Researcher: The target is the beta subunit of an aromatic-ring-hydroxylating dioxygenase from an unclassified Burkholderiales bacterium, possibly just one domain. The site is a mostly helical surface with adjoining loops.

Target sequence: MEQTETLKTPATAAAQTATGKQIRHGEPVYNELMHFLIEEAHLLDSALYKQWVGLLAEDVMISMPVRQTVNRKRGDGRSQLCWLYDDKAALTFKALRYLGDSAWADDPPSRIRRMITNVRVHETKVPEEYLVQSYLQLQRNSGNQHNFTTFSARRDDIMRRSGTGWLIAQRDILVDQAVLGQPNLGFMI

Starting binder, an 84-residue minibinder: SDEDEFFAAVKSGNALDIVEFLFDQVKENAKEQGLSKEKTREELEDMMDLLLDLFEKNPKRFNPDPKVDEEYLKKMIEEVLEEM

Folding the sequences together gives this model.
Amino acid sequence: MEQTETLKTPATAAAQTATGKQIRHGEPVYNELMHFLIEEAHLLDSALYKQWVGLLAEDVMISMPVRQTVNRKRGDGRSQLCWLYDDKAALTFKALRYLGDSAWADDPPSRIRRMITNVRVHETKVPEEYLVQSYLQLQRNSGNQHNFTTFSARRDDIMRRSGTGWLIAQRDILVDQAVLGQPNLGFMI
Amino acid sequence: SDEDEFFAAVKSGNALDIVEFLFDQVKENAKEQGLSKEKTREELEDMMDLLLDLFEKNPKRFNPDPKVDEEYLKKMIEEVLEEM
């Protein structure tokens, strides 16, 4: 089963097409979703991985498709190559790994800063779900070096309202540089 | 590698093997980094909560061992802290 599982790629969602009404900066839903993204980044930068898992919808899917193949086999290909394709169980195991072994992900004294910018919000056909597009720039300092390692990507999220809060229902990550595209990043995106 | 060992434990589906691997990793990390008992406890409790939820919600994907419950994991946490 694990070796023969059909890959479910949101390759049609290489980026979610923004077909609904745009929610402008300053409107209540925009402000709530911007705040959600800021708090998510804070949880990850603070290594609060249990709280971060709590932001995931039970049916979440996070993917990072191989950038060069997004347009190549859309018509007749059943599979899309992905650097990442994780459901909630897989994401929970990544969180567990980071809690249990900093050598896998992030040894002290590394410092990680996530900067989320250029946020755009659109309605979708599903009530209570919004398309949230953002740019991520992540910087990591390894302590003994005066250099920063950087990661840059666009993210297309489906955010689902849940009670008084929000859940990540889908995240598609387009990494800006395929040459650095080893998906074993040692940190959560 | 450590990642390969973790993946093998997850693939086995044996809840006890997964727990033992993860708690051994936390113990080694705590010793190497000089973490306080309070910080180490917080990390182990977060791990316990995630593991219990994961096993409860994915019973066919993992081969749950009735022995591995909250009381068992709390005992393992105290054993790790006593070794620090």

How do they fit together?

Modeller: All structures and outcomes here are computed, and none has been checked by experiment. Binder helices 1 to 3 cover a hydrophobic patch around target F93, L96 and L99. At its rim, binder E3, D49, K57 and R61 form salt bridges with target R97, K50, E58 and D87, respectively.

Researcher: Would you keep or drop a variant with M47F, in binder helix 3?

Modeller: Drop it; predicted binding suffers greatly. M47 rests against target L96 and L99, and with phenylalanine the binder finds no reliable placement. A rigid ring probably cannot fit where flexible methionine does.

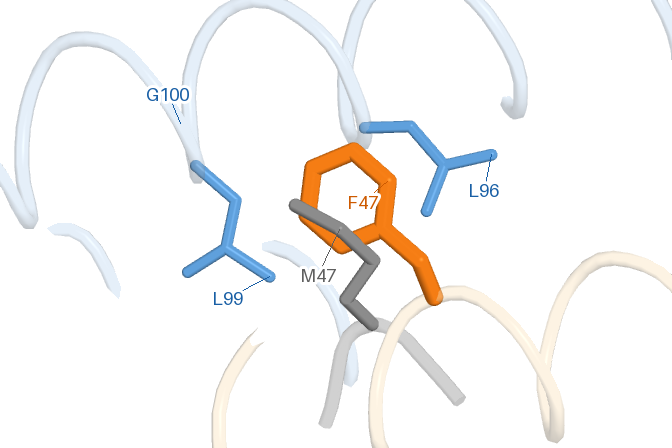
M47F beside target L96, L99 and G100, with the old side chain gray, the new one orange and target residues blue. In every panel, a dashed line is a polar contact in that particular model; only those that persist from model to model count as bonds in the text.

Researcher: True or false: L22G, in helix 2, would favor binding.

Modeller: False; it is predicted to disfavor binding strongly. L22 touches target L96, and the variant has no dependable docking. Glycine removes that hydrophobic side chain and may also loosen the helix.

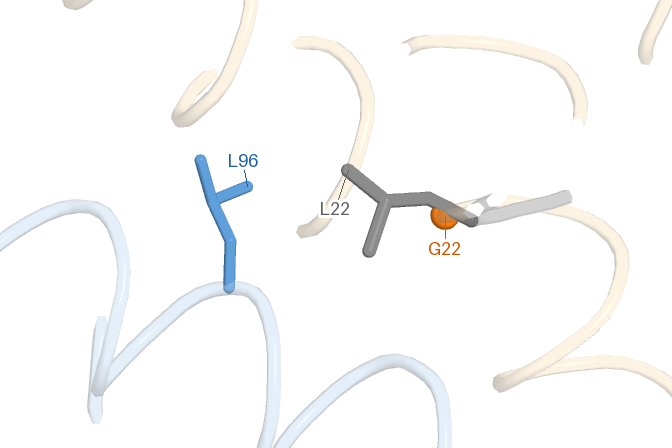
L22G near target L96, overlaid on the earlier pose.

Researcher: Imagine Q25M in helix 2 with E43P, L50Y and K57R in helix 3. How would affinity compare?

Modeller: Predicted affinity is lower, and the pose becomes uncertain. Originally, Q25 grazes target G100 and D101, E43 grazes L99, and K57 pairs with E58. Binder L50 nestles among target K50, V53, T92 and L96. Tyrosine could crowd that spot and proline could disrupt the helix, but no mutation can be singled out.

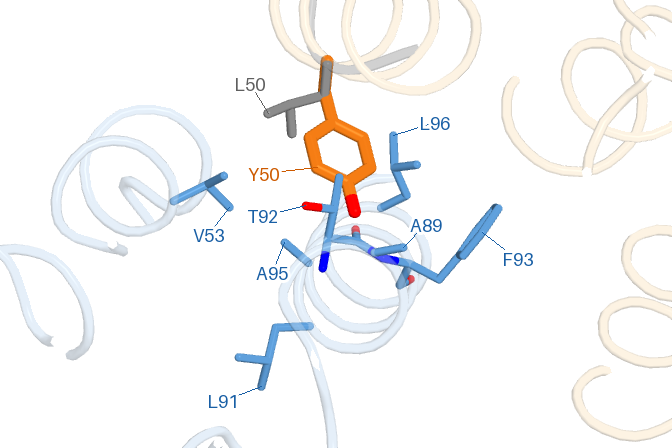
L50Y among target V53, A89, T92, F93 and L96, overlaid on the earlier pose.

Researcher: How do you rate D49N, in helix 3?

Modeller: Harmful to predicted binding, most likely. D49 forms a salt bridge with target K50, whereas the variant has no convincing placement. Asparagine is similar in size but neutral, suggesting that the charge matters.

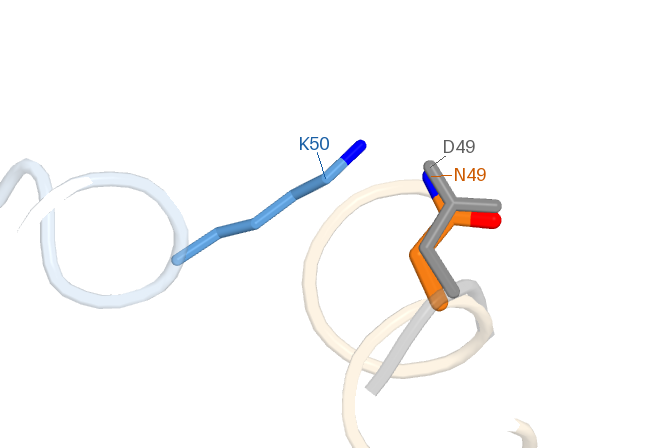
D49N beside target K50, overlaid on the earlier pose.

Researcher: What would you expect L54M, also in helix 3, to do to binding strength?

Modeller: Probably little; the prediction is about level, so the starting design stays. Both side chains lie against target A89, T92 and F93. The pose shifts, bringing binder F7, V10 and F55 against target K94, A90 and F93, while binder L51 leaves L96, L50 leaves K50, and K57 loses its salt bridge. The gains and losses seem to cancel.

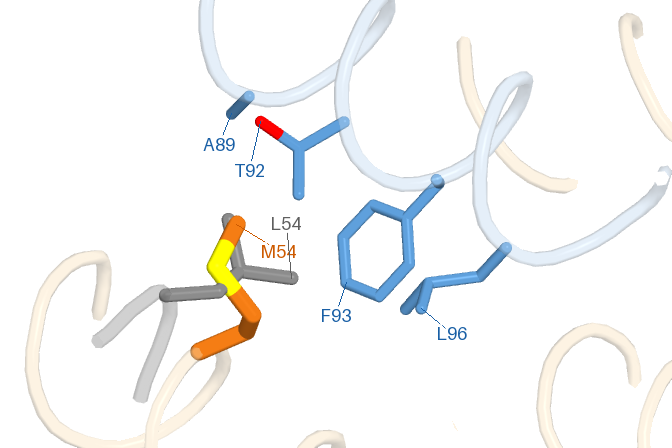
L54M with target A89, T92, F93 and L96.

Researcher: Predict complex formation with L22N in helix 2, Q33Y in the following loop, and D46S and L54D in helix 3.

Modeller: It is predicted to be strongly disfavored, with no trustworthy pose. Beforehand, L22 and L54 cover the hydrophobic patch, D46 touches target K50, and Q33 has no lasting contact. Burying polar groups is a plausible cost, though the mutations' effects cannot be separated.

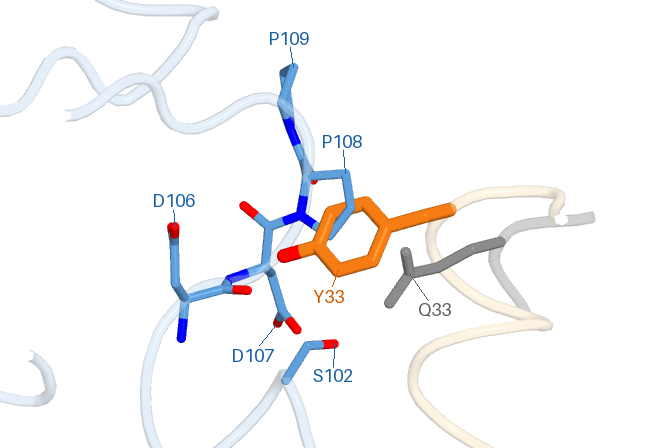
Q33Y near target S102, D106 and D107, overlaid on the earlier pose.

Researcher: Keep or drop V26I, in helix 2?

Modeller: Drop it; modelled binding suffers. V26 only brushes target G100, yet isoleucine leaves the docking uncertain. There may be no room for a larger side chain, but so faint a contact explains little.

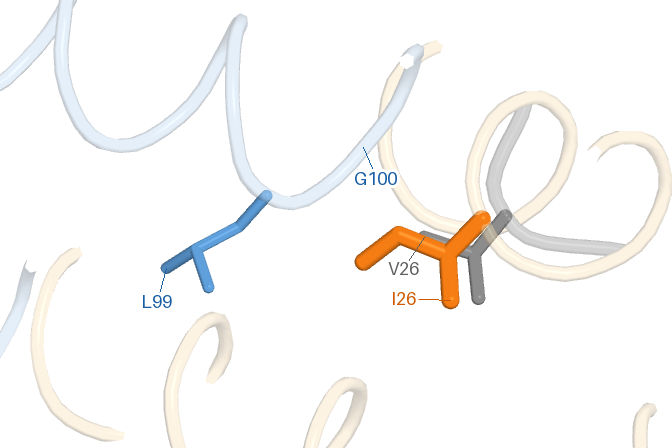
V26I near target L99 and G100, overlaid on the earlier pose.

Researcher: True or false: K57Y, in helix 3, would favor binding.

Modeller: False; the prediction is weaker binding. K57 forms a salt bridge with target E58, despite the like charge of target K88 nearby. With tyrosine there is no reliable pose, so the attraction presumably outweighs the repulsion.

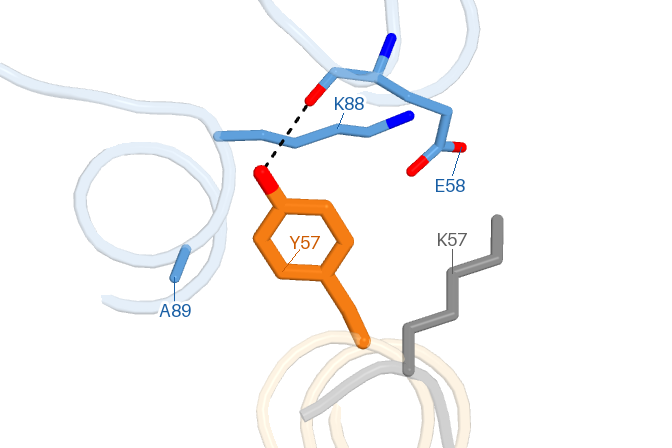
K57Y with target E58, K88 and A89.

Researcher: Imagine changing only L35R, in the loop after helix 2. How would affinity compare?

Modeller: Predicted affinity is much higher, and this becomes the current lead. Neither side chain holds a steady target contact, so contacts don't explain it. Arginine may be drawn toward the target loop carrying acidic D101 and D106.

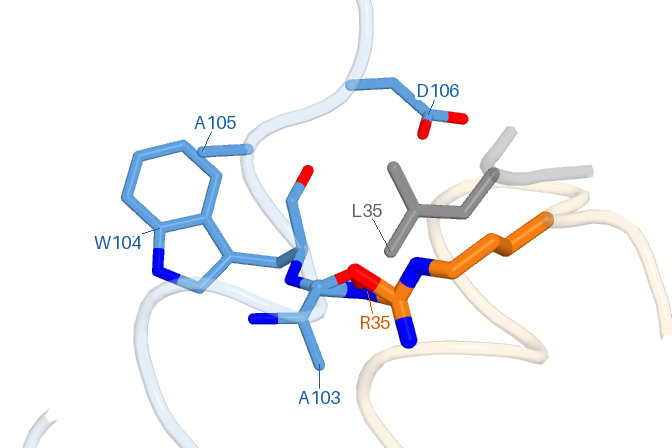
L35R near target A103, W104, A105 and D106.

Researcher: Rate R35E at that same position.

Modeller: Very harmful in the prediction, so R35 stays. Glutamate also lacks a persistent contact. Both results fit a preference for positive charge near that acidic loop, though this remains an inference.

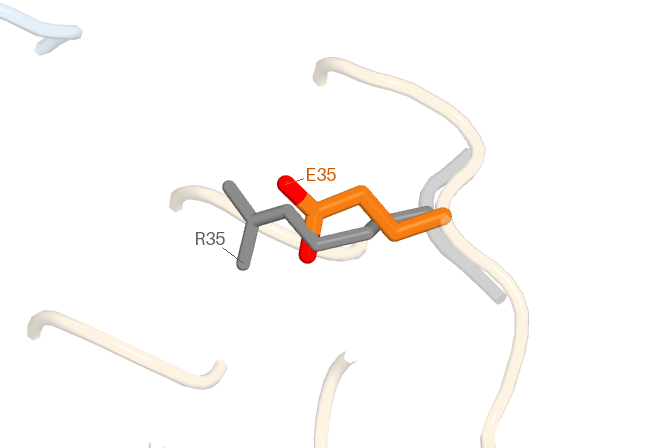
R35E, with the earlier binder overlaid on the new pose and no target residue close enough to draw.

Researcher: What should M47I, in helix 3, do to the current lead's binding?

Modeller: Probably weaken it considerably, going by the prediction. Isoleucine still meets target L96 and L99, but binder D49 no longer rests on K50, nor L50 on T92. Given the phenylalanine result too, this spot seems to need methionine's slim, unbranched shape.

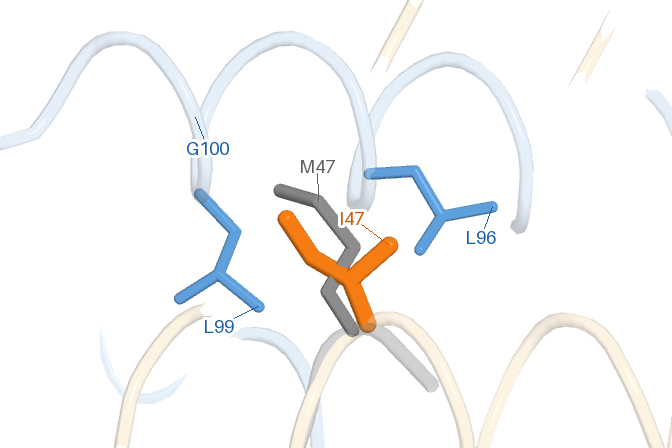
M47I beside target L96, L99 and G100.

Researcher: Predict the effect of F6Y, in helix 1, on complex formation.

Modeller: It is predicted to be favored, making this the current lead. The ring keeps its contacts with target F93 and R97, and tyrosine adds a hydrogen bond to the F93 backbone, which plausibly explains the gain.

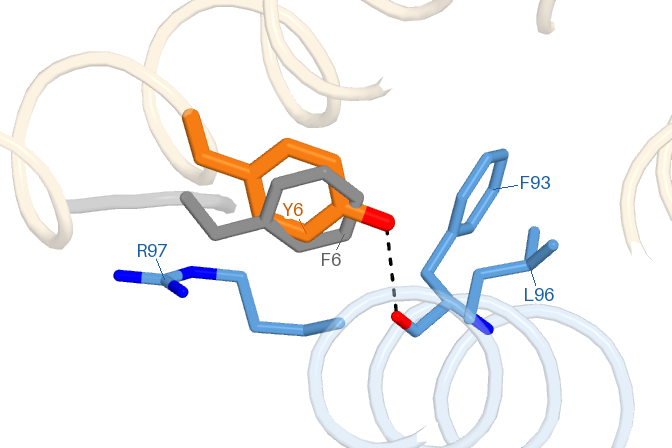
F6Y with target F93, L96 and R97.

Researcher: Keep or drop Y6S in helix 1, I18R in helix 2, Q33N in the loop and E43N in helix 3, taken together?

Modeller: Keep them; predicted binding improves, giving a new current lead. S6 gives up tyrosine's contacts, while R18 lies against target F93 as isoleucine did. Q33 had by now come to touch target W104 and bond to its backbone; N33 only skims it. Where E43 grazed target L99 and A103, N43 rests on L99 and hydrogen-bonds to its backbone and to S102.

The pose also shifts. Binder L22 reaches target R97, N29 bonds to D101, and G34 pairs backbones with A105, while K57 sits less closely against E58 and moves away from K88. A better hold on the target loop may outweigh the lost tyrosine, but no single mutation earns the credit.

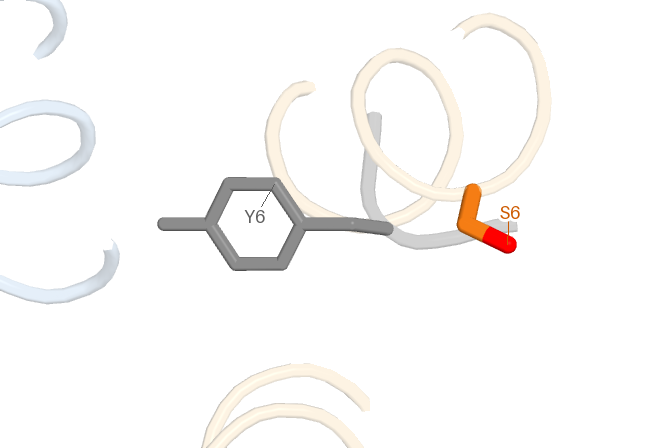
Y6S, with the earlier binder overlaid on the new pose and no target residue close enough to draw.

Researcher: True or false: E70R, in helix 4, would favor binding.

Modeller: False; predicted binding is essentially unaffected, and E70 stays. Neither residue keeps contact with the target, which probably explains why reversing the charge matters so little.

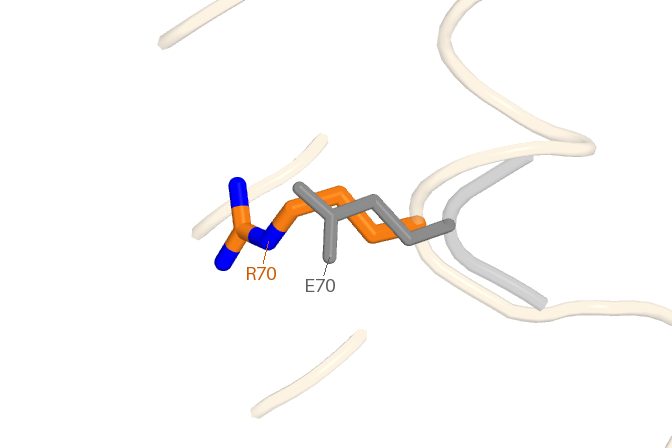
E70R, with no target residue close enough to draw.

Researcher: Imagine F62W, in the loop after helix 3. How would affinity compare?

Modeller: Lower than the current lead's, as modelled. F62 touches target A89 and F93; tryptophan keeps only F93. The larger ring seems to displace the binder: R35 gains target A103, but R18 leaves F93, and the N29 and G34 hydrogen bonds disappear.

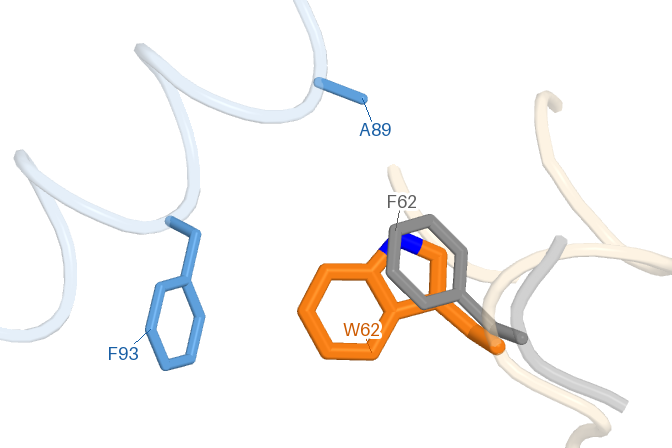
F62W beside target A89 and F93.

Researcher: Which design comes out best overall?

Modeller: The one carrying F6S, I18R, Q33N, L35R and E43N. Its interface is confidently modelled, and its predicted binding is far better than the starting design's. Here R35 does engage the target, forming a salt bridge with D101 and lying against W104.

Final sequence: SDEDESFAAVKSGNALDRVEFLFDQVKENAKENGRSKEKTRENLEDMMDLLLDLFEKNPKRFNPDPKVDEEYLKKMIEEVLEEM

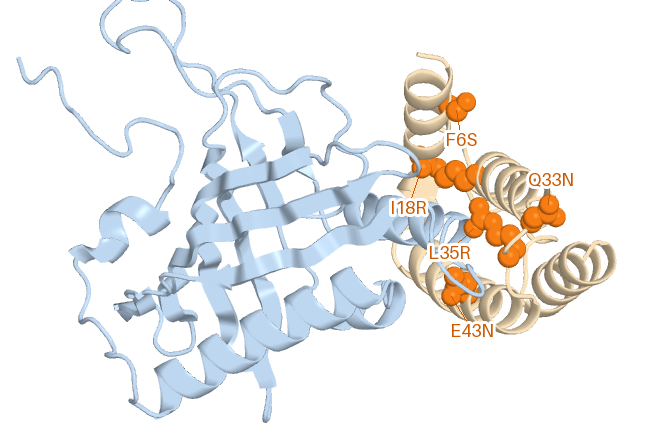
The final complex, with the target pale blue, the binder pale orange and side chains changed from the start as orange spheres.

Researcher: So what does this target want from a binder?

Modeller: The predictions favor closely fitted hydrophobic side chains over target F93, L96 and L99, supplied by binder L22, M47, L50, L54 and F62, with methionine tolerated at 54. Around them, they favor complementary charges: binder D49 for target K50, K57 for E58, and R35 near D101. The best design also hydrogen-bonds along the target stretch from L99 to A105, through N29, N43 and the backbones of G34 and S36. Tyrosine helps at binder position 6, but is dispensable in the final combination.

The predictions argue against glycine at binder position 22, extra bulk at 26 or 62, a ring or branch at 47, glutamate at 35, and removing the charge at 49 or 57.